# Notebook: fitting a two-helix face to a tetratricopeptide repeat protein

The target is a tetratricopeptide repeat protein from an Acidobacteriota bacterium, a member of a family whose stacked helices often serve as docking surfaces for other proteins. The site considered here is mostly helical and chemically mixed. Greasy side chains such as Val26, Phe31, Met57, Val61 and Val84 lie among tyrosines, a basic stretch (Arg54, Lys64, Arg65) and acidic residues (Asp77, Asp78, Asp150, Asp152). A binder has to bury the greasy parts without leaving charges poorly matched.

The binder is a 63-residue minibinder. Every structure and every outcome below is computed from modeled complexes, not measured. The modeling does not settle on a placement for the starting design, so its contacts cannot be described.

Target sequence: MATKTPEGSESYKQALATFSSAVQLVQEGNFAKAKDKFSEILGSLKDEPVLAERSRMYLAVCEKRLTPVPEVGSTTDDLYYRAVLEANNGNASEAIKLFDQALQQTPNSATVLYARASAWALSANTDAAVNDLRQAIGIEPTLRFQAVNDADFERIREEPGFIDIIEPTPAGT

Starting binder sequence: MRRPPTREERQRKLLAEEIIVDLDLIFIPAIRKALRTGNYRKARRALELLERERAEQMKIIQS

Backbone model:
């Protein structure tokens, strides 16, 4: 009999029972109590990386559900990750709204500009994508290499504006 | 199921669907970022655990 975890530990068995109880609370919509239990598990676990990672996943869900309005700490990174999530789910217009908010906080973020360019490209808006991508590469030139290989730009890959950005042939050389 | 589901049963299934969406929304971008930064082992482990937790919620939806 083989497992990846030391299932005979009394601490593990108790943490697993608490974990099961916490997941049941999540399934009942009691995110506040579930959050408390997942936090308790994470504070007491030392040697159970799989259960700890599972607990962190559910803790993140609980925290999202308990904050229906952005809290203090809606930082550029928070807005960026939420926007990327919306874009990956096909909600490009919502993603662009969140990227706009991130850029209001950090106007010269090459990371956010690049991501908004990819959201525009997913919407087949070549002009907006090229504008954002050009700005991102102007701030961080190595992003040109990333854009060449990024599937997010597939829909505009053959457009002259995109090709002009990724071609390294400046007139002075 | 022979009887119509109760309100609580319907709410639990709908919530399980929303939790799957939450898990994907939170962790798929982190996984994609890990892939872009070359942290492939971290990305693979996170994906495996994400699929494990999605499957647990799917059991509720299909019950």
């Amino acid at each position: 009999m083989a497992t990846k975890t030391p299932e005979g530990s009394e601490s593990y068995k108790q943490a697993l029972a608490t974990f099961s109880s916490a997941v049941q609370l999540v399934q009942e919509g009691n995110f506040a109590k579930a959050k408390d239990k997942f936090s308790e598990i994470l504070g007491s676990l030392k040697d159970e990386p799989v259960l700890a990672e599972r607990s962190r996943m559910y803790l993140a869900v609980c925290e999202k559900r308990l904050t229906p309005v952005p809290e203090v700490g809606s930082t550029t990174d928070d807005l960026y990750y939420r926007a990327v999530l919306e874009a990956n789910n096909g909600n490009a217009s919502e993603a662009i709204k969140l990227f706009d908010q991130a850029l209001q906080q950090t106007p010269n973020s090459a990371t956010v500009l690049y991501a908004r360019a990819s959201a525009w490209a997913l919407s087949a808006n070549t002009d907006a994508a090229v504008n954002d991508l050009r700005q991102a590469i102007g701030i961080e030139p190595t992003l040109r290499f990333q854009a060449v290989n990024d599937a997010d730009f597939e829909r505009i890959r053959e457009e002259p504006g995109f090709i002009d950005i990724i071609e390294p042939t400046p007139a002075g050389t | 199921m022979r009887r119509p589901p109760t309100r609580e049963e319907r709410q639990r299934k709908l919530l399980a669907e929303e939790i799957i969406v939450d898990l994907d929304l939170i962790f798929i971008p982190a996984i994609r970022k890990a892939l872009r930064t070359g942290n492939y082992r971290k990305a693979r482990r996170a994906l495996e655990l994400l699929e494990r937790e999605r499957a647990e919620q799917m059991k509720i939806i299909q019950s």

## 1. Glu8Arg and Gln11Ala

This candidate carries two substitutions in the binder's helix 1, and it scores above the starting design. In the new model, Arg8 lies at the edge of the target's Asn88 and Ala11 rests against Val84. A small nonpolar residue plausibly suits a valine better than a polar glutamine does, though the two changes cannot be separated. Both are carried forward.

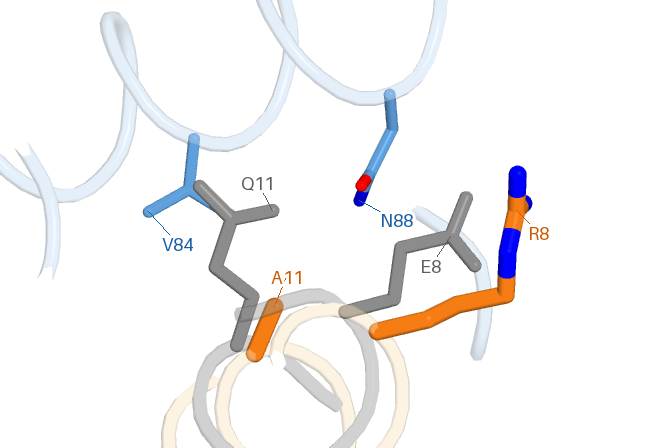
Glu8Arg and Gln11Ala near target Val84 and Asn88, with the old binder laid onto the new pose (old side chains gray, new ones orange, target residues blue). Only one of the repeated predictions is pictured each time, with dashes for its possible hydrogen bonds; the discussion ignores those that don't recur across predictions.

## 2. Leu14Arg and Ile26Tyr

Both substitutions fall in helix 1, and together their predicted effect is negative. Before the change, Leu14 packs against the target's Tyr80, and Ile26 sits on Ala60, Val61 and Lys64. Afterward the model finds no reliable placement. Tyrosine's extra bulk at 26 may be part of the trouble, but the pair does not show which change matters. The best design so far stays as it was.

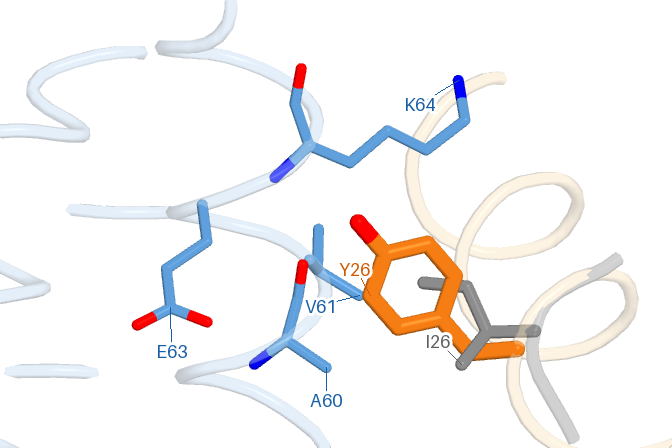
Ile26Tyr near target Ala60, Val61, Glu63 and Lys64, with the variant laid onto the earlier design's pose.

## 3. Phe27Tyr, Ala46Leu and Glu53Asp

One substitution in helix 1 and two in helix 2 give a candidate that scores far above the best design so far. Tyr27 keeps the contact with Met57 but gives up Ala60. Leu46 packs on the target's Glu53, where Ala46 had no steady partner. Asp53 keeps the salt bridge to Arg54 and the packing on Tyr58, while losing a hydrogen bond to Tyr58. The larger side chain at 46 probably adds contact, but the gain belongs to all three together. All are carried forward.

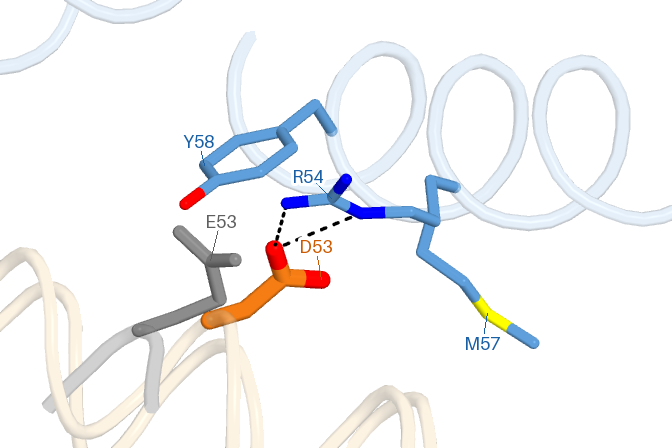
Glu53Asp near target Arg54, Met57 and Tyr58.

## 4. Ala11Phe, Arg52Gln and Asp53Leu

This triple candidate scores far below the best design so far. Ala11 had packed on Val84, Arg52 had lain along the target's like-charged Arg54, and Asp53 had paired with that same Arg54. None of the replacements has a dependable contact to report. Leucine cannot form the salt bridge that aspartate made, which likely hurts, though the other two changes may contribute. The set is dropped.

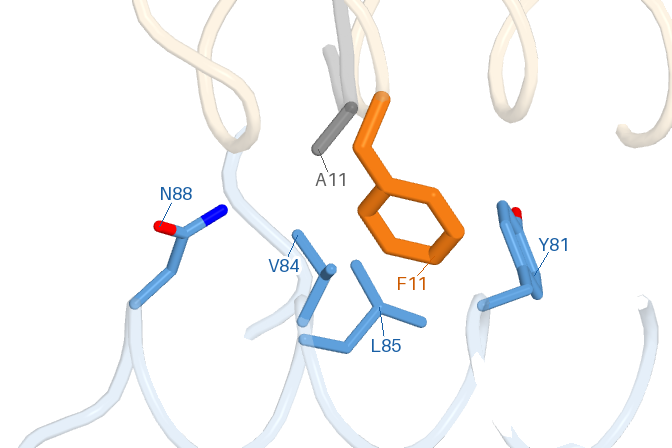
Ala11Phe near target Tyr81, Val84, Leu85 and Asn88, with the variant laid onto the earlier design's pose.

## 5. Ile26Tyr

Here the helix 1 substitution is tried alone, and its predicted effect is strongly negative. Ile26 packs on Met57, Ala60 and Val61; Tyr26 keeps only Ala60. The larger, more polar ring seems a poor substitute for isoleucine in this greasy pocket. Ile26 stays.

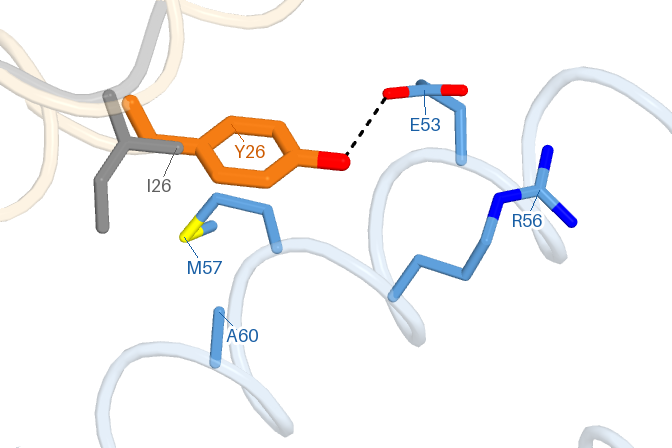
Ile26Tyr near target Glu53, Arg56, Met57 and Ala60, with the old binder laid onto the new pose.

## 6. Arg12Asn, Glu18Gln and Gln57Val

With two substitutions in helix 1 and one in helix 2, this candidate falls far below the best design so far. Arg12 had only grazed Gln27 and Glu28. Glu18 had formed a salt bridge with Arg65 and packed on Tyr81, and Gln57 had hydrogen-bonded to Tyr58. The model loses its confident placement. Glutamine is neutral and cannot pair with Arg65 as glutamate does, a likely cost within a joint result. Nothing is carried forward.

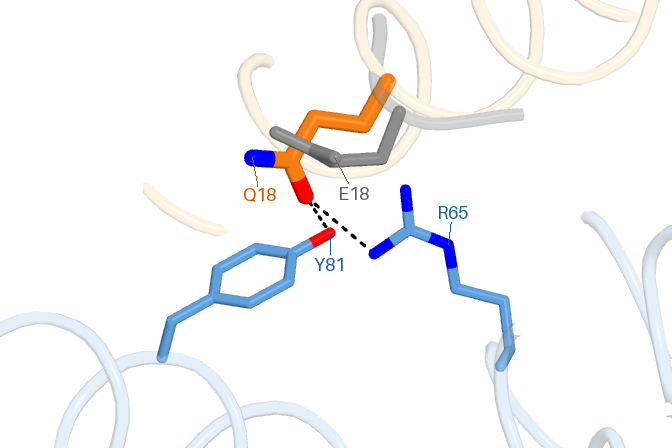
Glu18Gln near target Arg65 and Tyr81.

## 7. Arg12Asn and Glu18Trp

The predicted effect of this helix 1 pair is again strongly negative. Asn12 still grazes Gln27 but no longer reaches Glu28. Trp18 packs on Arg65, Asp78 and Tyr81, so it touches more of the target than Glu18 did, yet the salt bridge to Arg65 is gone. Extra aromatic contact apparently does not make up for the missing charge, if position 18 is what drives the result. The earlier residues are kept.

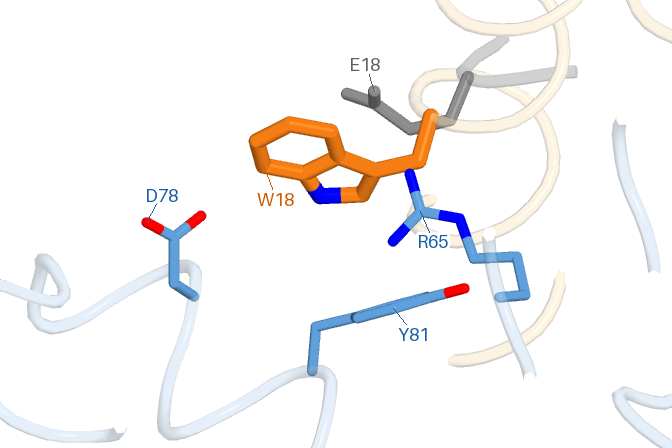
Glu18Trp near target Arg65, Asp78 and Tyr81.

## 8. Arg10Ile

This helix 1 substitution leaves the prediction essentially unchanged. Neither Arg10 nor Ile10 has a steady contact with the target, so the swap has little at the interface to disturb. With no gain to claim, Arg10 remains.

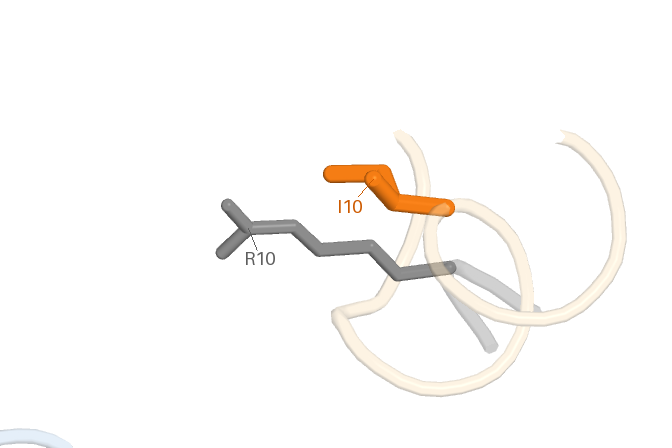
Arg10Ile, with no target residue close enough to be drawn.

## 9. Ile26Ala and Tyr27Phe

These neighboring substitutions in helix 1 score far below the best design so far. Ile26 had covered Met57, Ala60 and Val61, and Tyr27 had packed on Met57; neither replacement is placed with confidence. Alanine is probably too small to fill isoleucine's space, although the change at 27 may also count. The best design so far is unchanged.

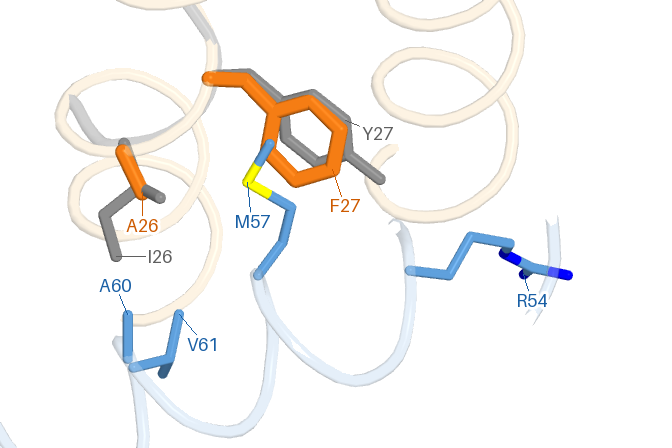
Ile26Ala and Tyr27Phe near target Arg54, Met57, Ala60 and Val61, with the variant laid onto the earlier design's pose.

## 10. Arg7Glu and Ala11Glu

Two acidic residues enter helix 1, and the candidate scores about level with the best design so far. That is surprising on paper: Arg7 had bonded to Asn88 and Ser118 and paired with Asp152, Ala11 had packed on Val84, and neither glutamate has a steady contact. The binder also shifts in the model. The listed contacts do not explain why the score holds. The pair is not adopted.

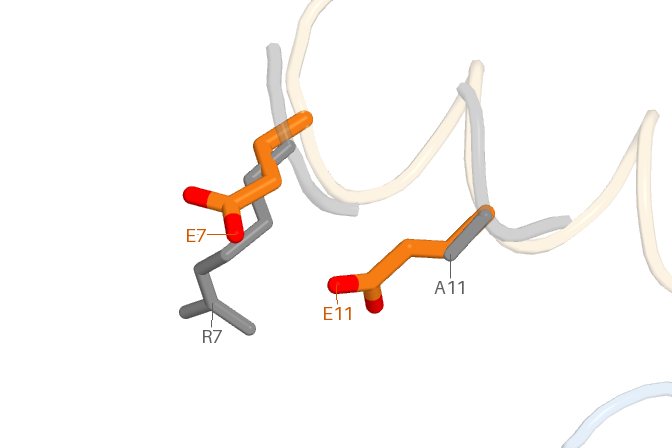
Arg7Glu and Ala11Glu, with the old binder laid onto the new pose and no target residue close enough to be drawn.

## 11. Arg8Lys and Asp53Glu

One substitution sits in each helix, both preserve charge, and the predicted effect is strongly negative. Arg8 had only skimmed Asn88, while Asp53 had paired with Arg54 and packed on Tyr58. Neither new side chain is placed reliably. The longer glutamate may fit less well beside Arg54, but the pair leaves that open. Arg8 and Asp53 stay.

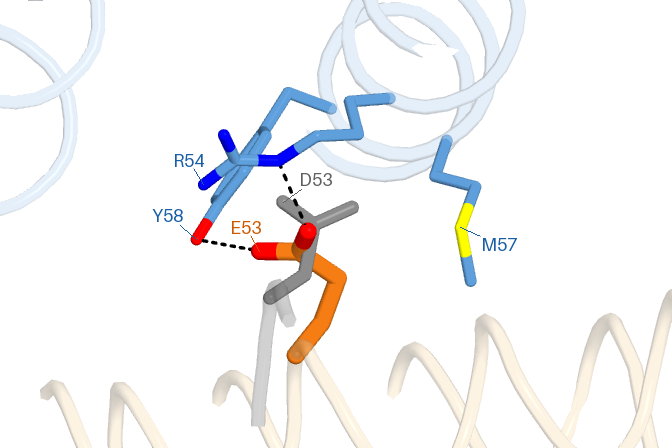
Asp53Glu near target Arg54, Met57 and Tyr58.

## 12. Arg12Lys and Asp22Glu

This helix 1 pair also keeps its charges, and it scores below the best design so far. Lys12 now packs on Gln27, and Arg7 gains contact with Ala115. Asp22, however, had paired with both Lys64 and Arg65 and packed on Val61; Glu22 keeps only the link to Arg65. Losing one of two charge pairings is a plausible cause, not an isolated one. The pair is set aside.

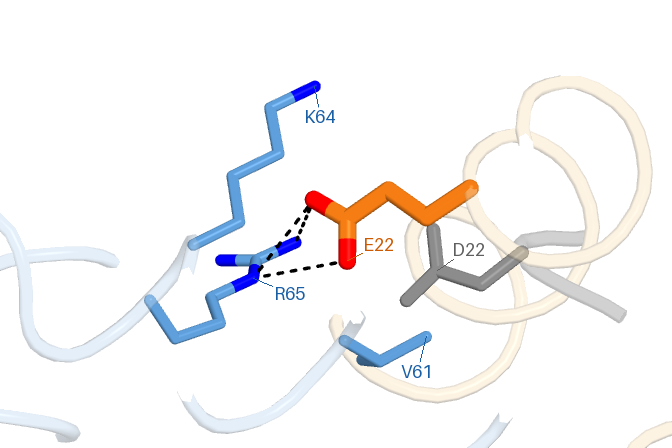
Asp22Glu near target Val61, Lys64 and Arg65.

## 13. Leu15Ile, Ile19Thr and Asp22Lys

Three helix 1 substitutions bring the score far below the best design so far. Leu15 had packed on Phe31 and Leu85, Ile19 on Val26 and Phe31, and Asp22 had paired with Lys64 and Arg65. No replacement contact can be trusted. Lysine at 22 would put positive charge against positive charge, probably a serious fault, but the separate shares are unknown. All three are rejected.

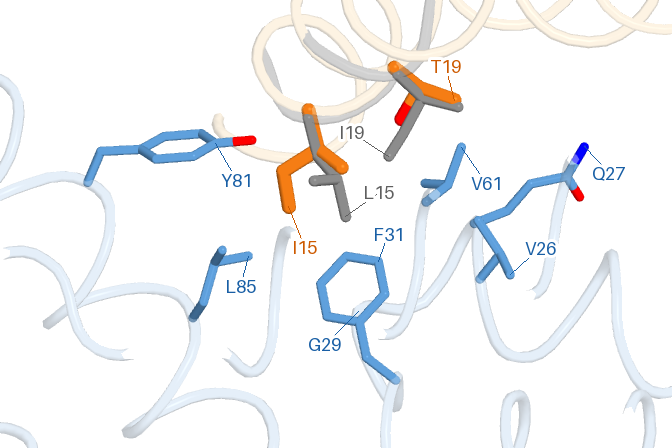
Leu15Ile and Ile19Thr near target Val26, Gln27, Gly29, Phe31, Val61, Tyr81 and Leu85, with the variant laid onto the earlier design's pose.

## 14. Leu14Arg

Tested alone in helix 1, this substitution has a positive predicted effect. Leu14 packs on Tyr81; Arg14 keeps that packing and adds a salt bridge to Asp78. Elsewhere, Arg7 gains a salt bridge to Asp150 and Arg8 a hydrogen bond to Asn88. A positive side chain beside an acidic residue is a sensible match. Arg14 is carried forward.

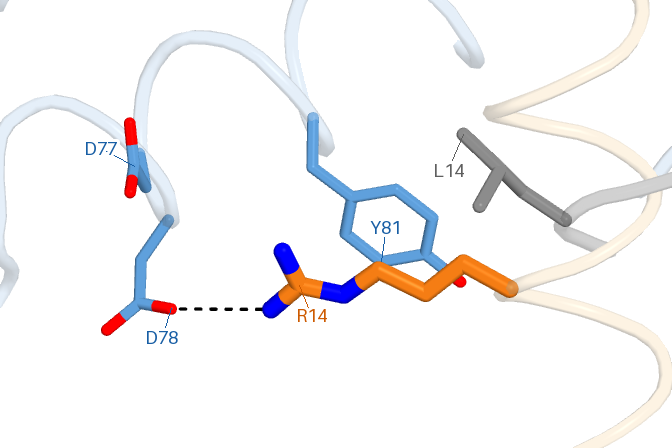
Leu14Arg near target Asp77, Asp78 and Tyr81.

## 15. Ile19Val

Trimming this helix 1 side chain makes no real difference to the score. Ile19 packs on Val26 and Phe31, whereas Val19 keeps only Val26. Valine is smaller but still greasy, which may be why the change is tolerated. Ile19 is retained.

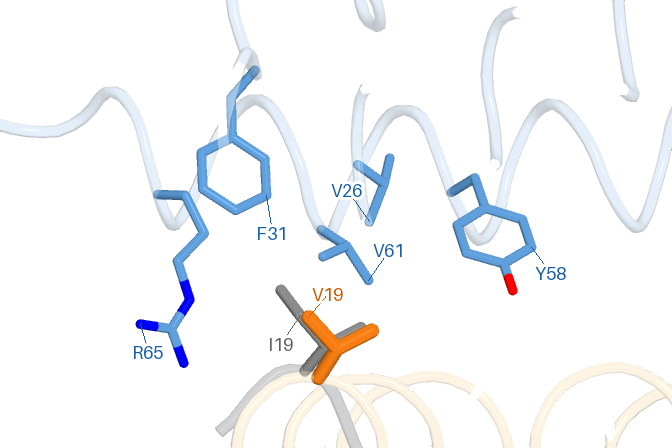
Ile19Val near target Val26, Phe31, Tyr58, Val61 and Arg65.

## 16. Glu18Pro

Proline in the middle of helix 1 scores far below the best design so far. Glu18 pairs with Arg65 and both hydrogen-bonds to and packs on Tyr81; Pro18 yields no dependable placement. Proline lacks the charge and tends to disrupt helices, so either fault could be responsible. Glu18 stays.

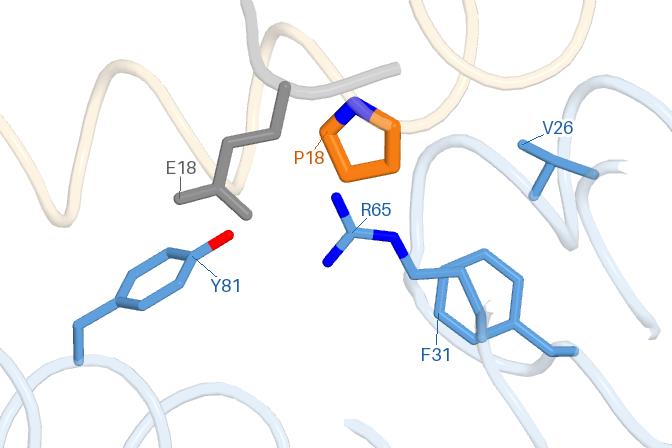
Glu18Pro near target Val26, Phe31, Arg65 and Tyr81, with the variant laid onto the earlier design's pose.

## 17. Arg7His and Glu56Asp

With one substitution in each helix, this candidate scores far above the best design so far. Arg7 had paired with Asp150 and Asp152, bonded to Ser118 and packed on Ala115. His7 gives up those polar links and packs on Val84, Tyr114 and Ala115. Glu56 had only brushed Gln27; Asp56 forms a salt bridge with Arg54, and its backbone hydrogen-bonds to Gln27. Arg8 also gains packing on Val84, and Arg14 a salt bridge to Asp77. The aromatic ring at 7 plausibly suits its greasy, aromatic neighbors, but the gain is shared. Both substitutions are carried forward.

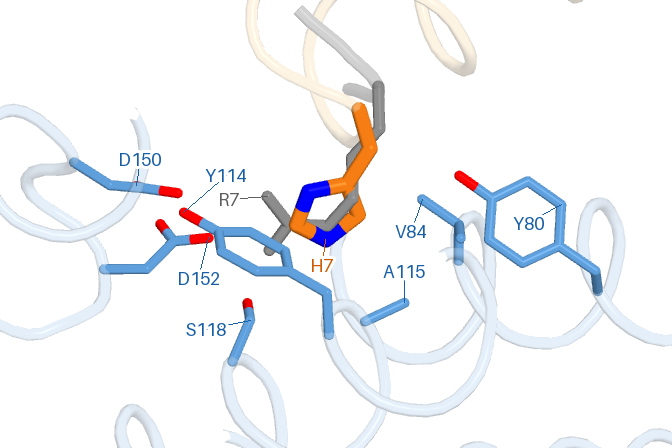
Arg7His near target Tyr80, Val84, Tyr114, Ala115, Ser118, Asp150 and Asp152.

## The overall best design

The candidate with His7 and Asp56 is the best of the series, predicted to be far better than the starting design, with a confidently modeled interface.

Final binder sequence: MRRPPTHRERARKRLAEEIIVDLDLIYIPAIRKALRTGNYRKARRLLELLERDRADQMKIIQS

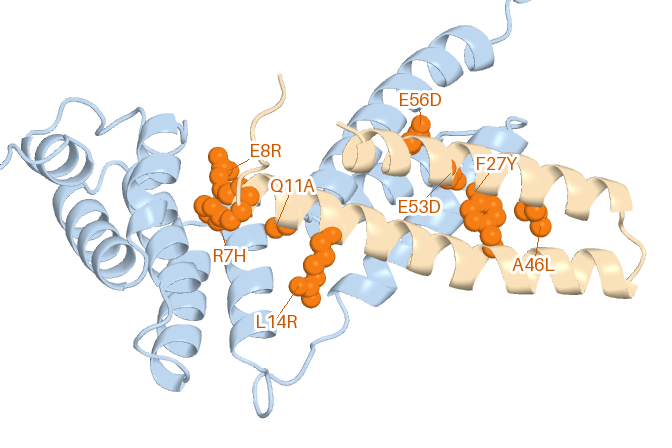
The whole final complex, with the target pale blue, the binder pale orange, and side chains that differ from the start shown as orange spheres.

## What this target wants from a binder

The predictions favor a greasy stripe along helix 1, flanked by well-matched charges. Position 26 wants isoleucine: tyrosine alone is strongly unfavorable, and alanine fails in a pair. Position 19 accepts isoleucine or valine, while threonine appears only in a failed triple. Leu15, packed on Phe31 and Leu85, belongs to the same stripe.

Around the target's basic residues, acids are favored. Glu18 faces Arg65, and glutamine, tryptophan and proline all accompany large losses, though only proline is tested alone. Asp22 faces Lys64 and Arg65; its replacements fare worse, always in company. In helix 2, Asp53 and Asp56 both pair with Arg54, and the evidence for each comes from combined changes.

Near Asp77 and Asp78, the clearest single gain is arginine at 14. His7 and Arg8 complete that end of the interface, but their benefits are not isolated. Position 11 suits a small alanine, though glutamate there, alongside Glu7, costs nothing overall. Position 10 appears free to vary.

What the predictions advise against is bulk at 26, loss of the acid at 18, and positive charge facing Lys64 and Arg65. They also caution that more contact is not always better, and that a charge-preserving swap is not automatically safe.